# Side-chain changes in a nanobody against peptidyl-prolyl cis-trans isomerase

The target, peptidyl-prolyl cis-trans isomerase: MSNLARARSGDEGNQSSNPQIDSRILVSASRPDHPRVFFDISIEEQPIGRIVFELFKSAVPKTAENFRALCTHLYGFGYRYSYFHRIIPGFMCQGGDFEKSDGTGGSSIYGDHFEDESFEFRHDRPGLLSMANSGKDTNGSQFFITTAPTPHLDNKHVVFGRVLQGMEILSLIEQCGTDDGQVSQMVRIDNCGEVVALVKVKN

The starting nanobody, numbered sequentially along its chain: QLQLVESGGGLVQAGGSMRLSCAASGTFDIFFMGWHRQAPGKQRELVAKILFGIITYDDSVKGRFTISRDNTKNTVYLQMNSLKVEDTAVYYCAALSAEDINGNYWGQGTQVTVSS

Structure prediction before any mutation:
Amino acid sequence: MSNLARARSGDEGNQSSNPQIDSRILVSASRPDHPRVFFDISIEEQPIGRIVFELFKSAVPKTAENFRALCTHLYGFGYRYSYFHRIIPGFMCQGGDFEKSDGTGGSSIYGDHFEDESFEFRHDRPGLLSMANSGKDTNGSQFFITTAPTPHLDNKHVVFGRVLQGMEILSLIEQCGTDDGQVSQMVRIDNCGEVVALVKVKN
Amino acid sequence: QLQLVESGGGLVQAGGSMRLSCAASGTFDIFFMGWHRQAPGKQRELVAKILFGIITYDDSVKGRFTISRDNTKNTVYLQMNSLKVEDTAVYYCAALSAEDINGNYWGQGTQVTVSS
């Protein structure tokens, strides 16, 4: 039935992207005190596991807080029971339209849209979390997770986090896609929230 | 706003060759261009694509079809050699742009008919 195309990773020849510089920048943005959020994913109603993300709050606090709040349903709406509606193998997995499930809906905790906060991080590897949009300053709730370097998106989409755990789950999600982005199997976020560290009690 | 204009289809005898072209209008930053086809009574299927500079072919056309792109004109070509009756289909150009990743853009399609 569906014939899943496997993404090929590799350098795309983007001269503005230096792997050593980009790796150092990304590593220096990673912090132990950044928020960590999770998705519990099912495919065709079968749980397949958890993805954990780090959100780059120190660099993009407004964008990171939007995603965190939508994961925790802080304001009474968010990603729980929403779908990945557009998946293209070799490119990315897109979701976050909790209103329409087709890419035409969703909203931020700040209103319908909010501004592009920073383009300081490049789309230089799989497992990056970035905002989907419909042009300049149209961030809402939709996001994508890269499954390959996507350098054409640099300076157009705000990278705000990364996968910490669950790259194998992301690979299973990717296999549910097609070259035109239609999803061949239902991919749902069954649960989501924030991962909190327990503080050890002093003796 | 992104428009794709295909040209080059028509009638050809088996064993013959044909070249399709697809030009993307506007100033869009296009990172994916490719060709799909839909034969009568069948689902649309990928023929060939260029995604971030990486070329992929369907097994049924490898060695016979060649995809290429002129990035300065945002134009993609499909050179089809050694055509078979089974290659008869409507061929659709597809593209993705960095300005709006929410959906593929499609051309109207061009008919290719291979007669025996």

All structures here are modeled, and the effects on binding are estimates that no experiment has tested.

## CDR3 near the target's R86 and K156

The binder's N102 hydrogen-bonds to the target's Q94, to the N133 backbone and, through its own backbone, to R86. What does N102->R do?

Prediction: It underperforms in silico, so the template, meaning the best design so far, remains the starting sequence. Arginine lies against the target's N133, S134 and Q142, while binder D100 and I101 gain contacts with target S134 and L153, respectively. The added packing apparently cannot repay the lost hydrogen bonds.

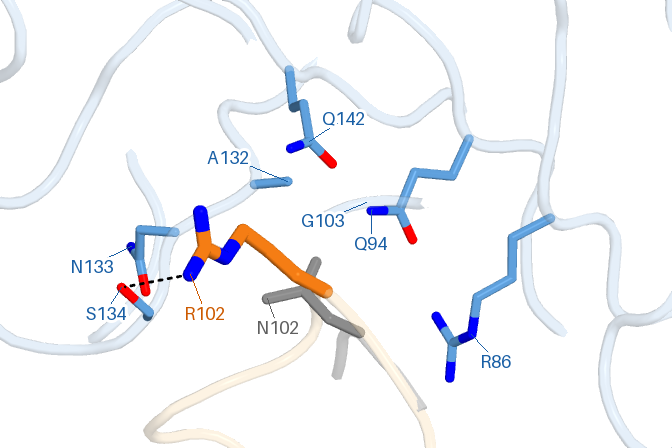
N102->R near target R86, Q94 and N133, with the old side chain gray, the new one orange and target residues blue. Only one of the repeated predictions is pictured each time, with dashes for its possible hydrogen bonds; the text counts only contacts that most of the models share.

How does an aromatic ring, N102->F, fare among the same hydrogen-bonding partners?

Prediction: Predicted affinity falls sharply. No reliable binding pose emerges, plausibly because the ring is bulky and lacks the amide's polar groups.

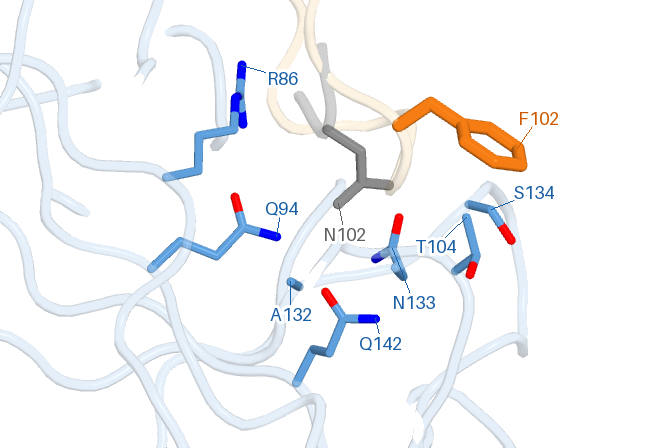
N102->F beside target R86, Q94 and N133.

What about N102->Q, which offers those partners an amide one carbon farther out?

Prediction: This variant is expected to be a much weaker binder. Its placement is uncertain, but the result suggests that reach matters as well as chemistry.

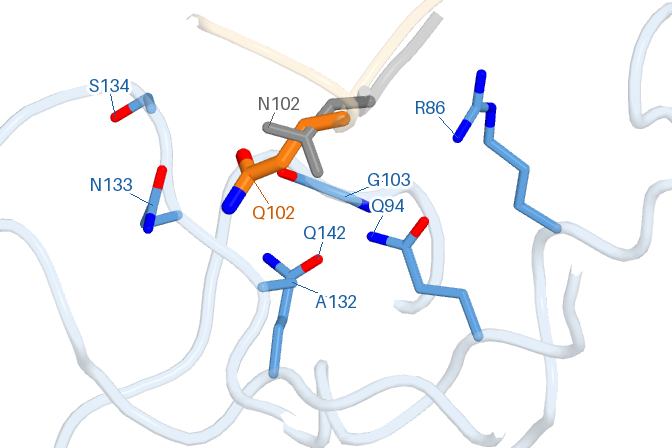
N102->Q with target Q94, A132 and N133.

The binder's E99 rests against the target's K156. What follows from E99->W?

Prediction: Predicted affinity is far lower, and the model cannot settle on a pose. Losing a negative charge near lysine may hurt, as may the large indole ring.

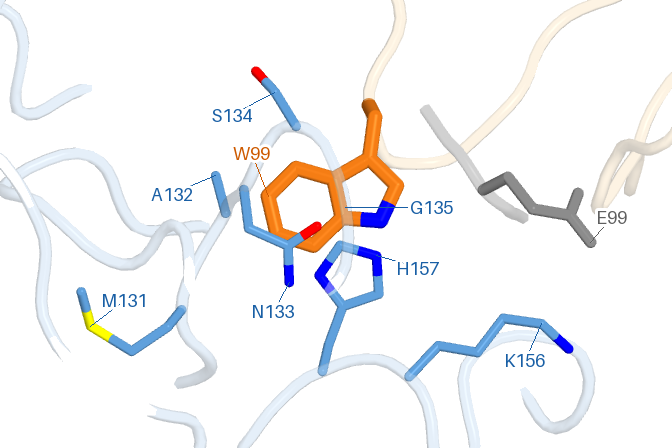
E99->W, laid onto the template's pose, near target K156 and H157.

The binder's A98 sits against the target's H152 and K156, its backbone hydrogen-bonded to H157. What happens with the larger side chain of A98->I?

Prediction: It underperforms badly in silico. No dependable contacts can be read, though a branched side chain probably crowds a space that suits a methyl group.

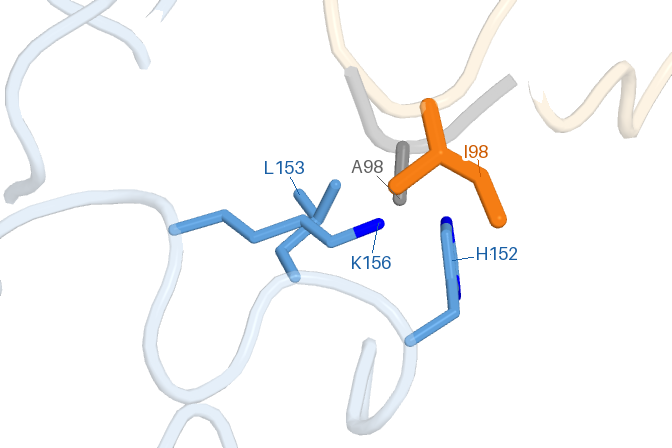
A98->I beside target H152, L153 and K156.

The binder's I101 contacts the target's F144 and H157, and its backbone hydrogen-bonds to R86. How does I101->M compare?

Prediction: Predicted affinity is lower, with the pose left in doubt. Methionine is also hydrophobic, so isoleucine's stiffer, branched shape may be what counts.

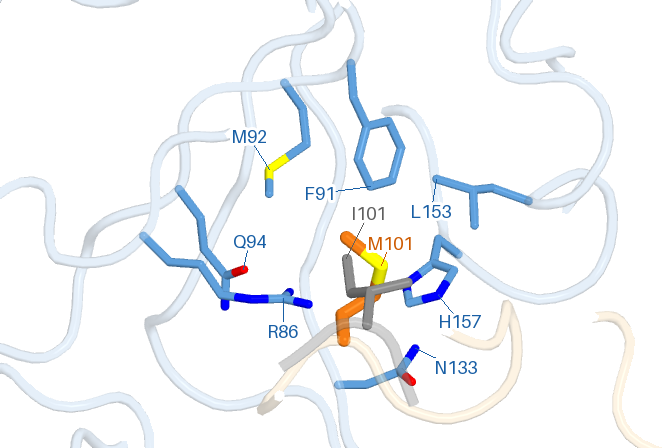
I101->M among target R86, F91, L153 and H157.

Back at the binder's N102, bonded to the target's R86, Q94 and N133, what does the negative charge of N102->E bring?

Prediction: A far weaker binder is expected, and no trustworthy pose appears. Glutamate is longer than asparagine and its side chain cannot donate a hydrogen bond, which likely outweighs any attraction to R86.

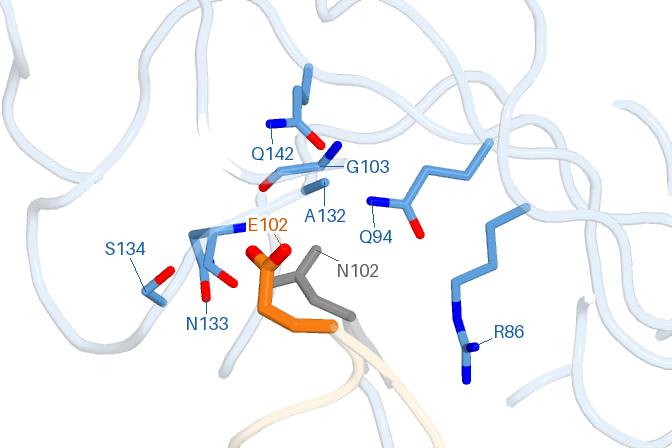
N102->E, laid onto the template's pose, near target R86, Q94 and N133.

The binder's D100 only grazes the target's N133. What comes of removing its charge with D100->N?

Prediction: Predicted affinity rises, and this variant becomes the template. N100 still just brushes N133, while binder I101 gains contact with target L153. Neutralizing the side chain may help the loop settle, although that same contact appears with N102->R and cannot guarantee a gain.

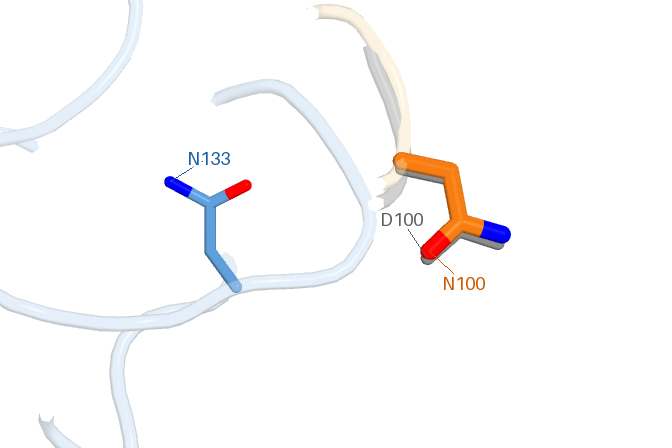
D100->N next to target N133.

## The loops around the target's H152 and F91

In CDR1, the binder's D29 forms a salt bridge with the target's K156. Where does D29->Y lead?

Prediction: Predicted affinity falls steeply. The model offers no firm placement, and the likely cause is that neutral tyrosine cannot replace the charge pair.

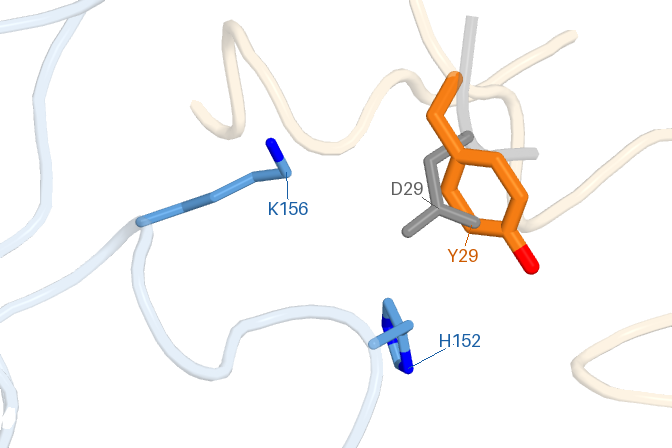
D29->Y near target H152 and K156.

In this template, the binder's A98 still leans on the target's H152 and K156. How does A98->V, a smaller enlargement than isoleucine, turn out?

Prediction: It too underperforms by a wide margin in silico, without a reliable pose. Even two extra methyl groups seem to be too much.

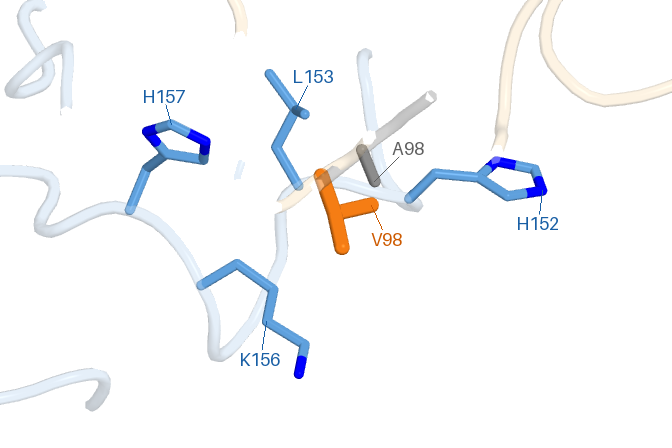
A98->V with target H152, K156 and H157.

The binder's L96, in CDR3, packs against the target's F91. What does moving its branch point with L96->I do?

Prediction: The variant outperforms the template in silico, so I96 is carried forward alongside N100. It gives up the F91 contact and only skims the target's R86 and I88. These contacts do not explain the gain; isoleucine may better support the base of the loop.

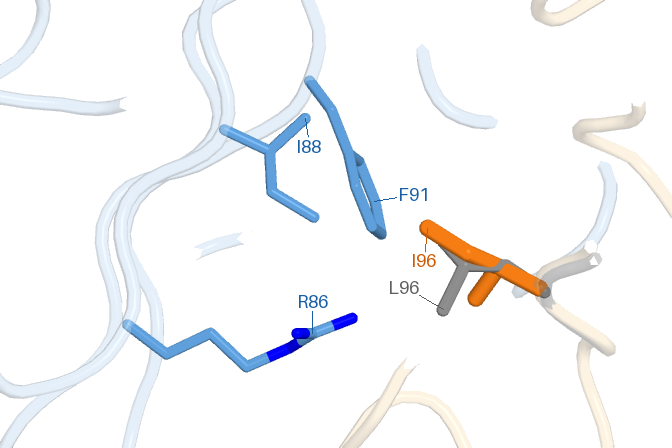
L96->I near target R86, I88 and F91.

Suppose the binder's A98, still against the target's H152 and K156, becomes polar. What does A98->N give?

Prediction: Predicted affinity is much lower and the pose is unresolved. Polar and hydrophobic replacements both lose here, which points to size as the shared problem.

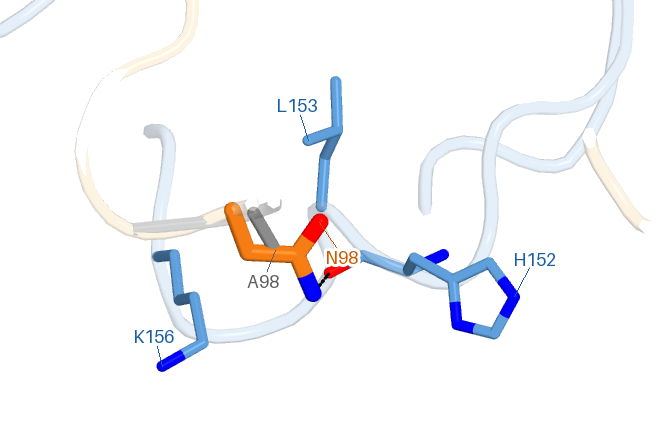
A98->N beside target H152, L153 and K156.

In CDR2, the binder's F52 nestles against the target's F91, T150, P151 and H152. What is the effect of F52->M?

Prediction: This step is expected to yield a weaker binder. Methionine keeps T150 and H152 but loses F91 and P151, presumably because a slim chain covers less of the patch than a flat ring.

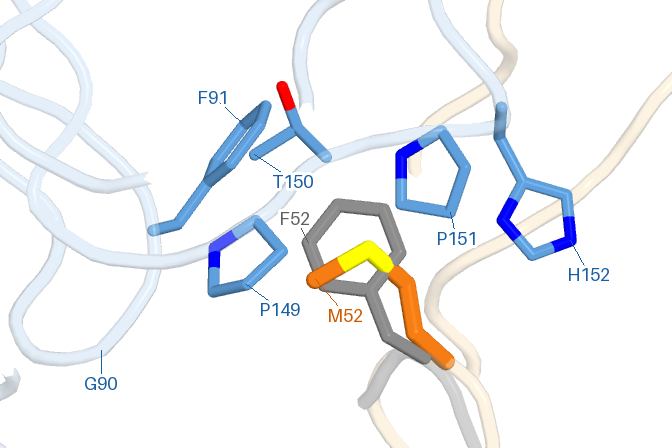
F52->M with target F91, T150, P151 and H152.

## CDR3 and CDR2 along the target's R86 and F91

The binder's G103 makes only glancing contact with the target's R86. What happens when G103->E adds an acidic side chain?

Prediction: Predicted affinity is higher, and E103 joins the template. Contact with R86 stays marginal, with no salt bridge, so the contacts leave the gain unexplained. Longer-range attraction to the arginine or a less flexible loop could contribute.

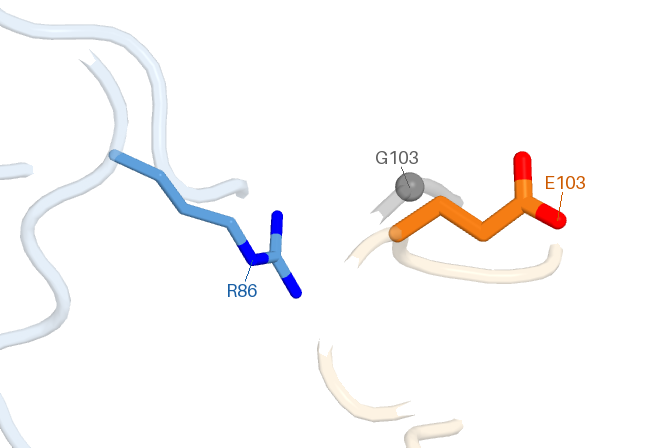
The binder's G103->E next to target R86.

The binder's F52 spans the target's F91 and T150 through H152. How does a branched aliphatic residue, F52->I, perform there?

Prediction: It underperforms heavily in silico. Isoleucine retains only F91, and binder N104 also loses a hydrogen bond to the backbone of target D179. The shorter side chain probably cannot span the patch, and the binder may shift as a result.

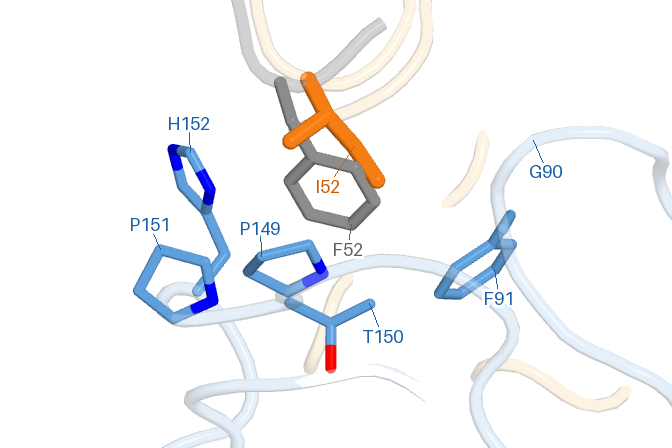
F52->I near target F91, T150, P151 and H152.

The binder's N104 hydrogen-bonds to the target's R86 and the D179 backbone, and rests on D180. What does N104->R do?

Prediction: Predicted affinity falls a long way, and no convincing pose is found. Despite the acidic residues nearby, arginine is probably too long to preserve those bonds and may repel R86.

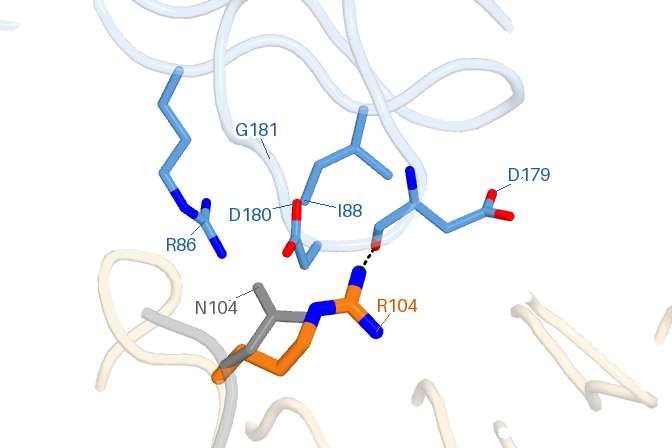
N104->R among target R86, D179 and D180.

## The interface as a whole

The best design of the series carries L96->I/D100->N/G103->E and is expected to be a much stronger binder than the start, with a confidently modeled interface.

Its sequence: QLQLVESGGGLVQAGGSMRLSCAASGTFDIFFMGWHRQAPGKQRELVAKILFGIITYDDSVKGRFTISRDNTKNTVYLQMNSLKVEDTAVYYCAAISAENINENYWGQGTQVTVSS

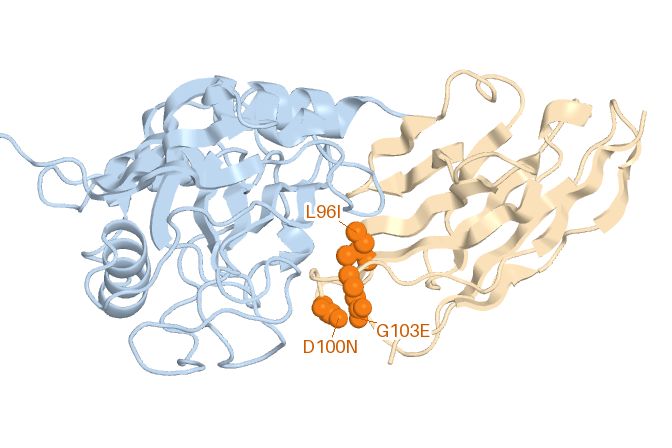
The whole final complex, with the target pale blue, the binder pale orange and the side chains that differ from the start as orange spheres.

The predictions favor a precisely fitted CDR3: a small alanine at 98 against the target's H152 and K156, a branched hydrophobic I101 against its F91, F144, L153 and H157, and short amides at 102 and 104 for the hydrogen bonds around its R86. They also favor an aromatic ring at binder position 52 and acidic residues at 29 and 99, near target K156, though each acid is compared only with a bulky aromatic.

The modeled interface also includes binder F31 on target F91 and H152, a salt bridge from binder K49 to target D179, and binder W106 on target D180. No step tests these.

The predicted gains come from lightly engaged binder positions, with isoleucine at 96, a neutral amide at 100 and glutamate at 103. What the predictions discourage is enlarging A98, lengthening N102 or N104, swapping I101 for a flexible chain, removing the F52 ring, or replacing D29 or E99 with an aromatic residue.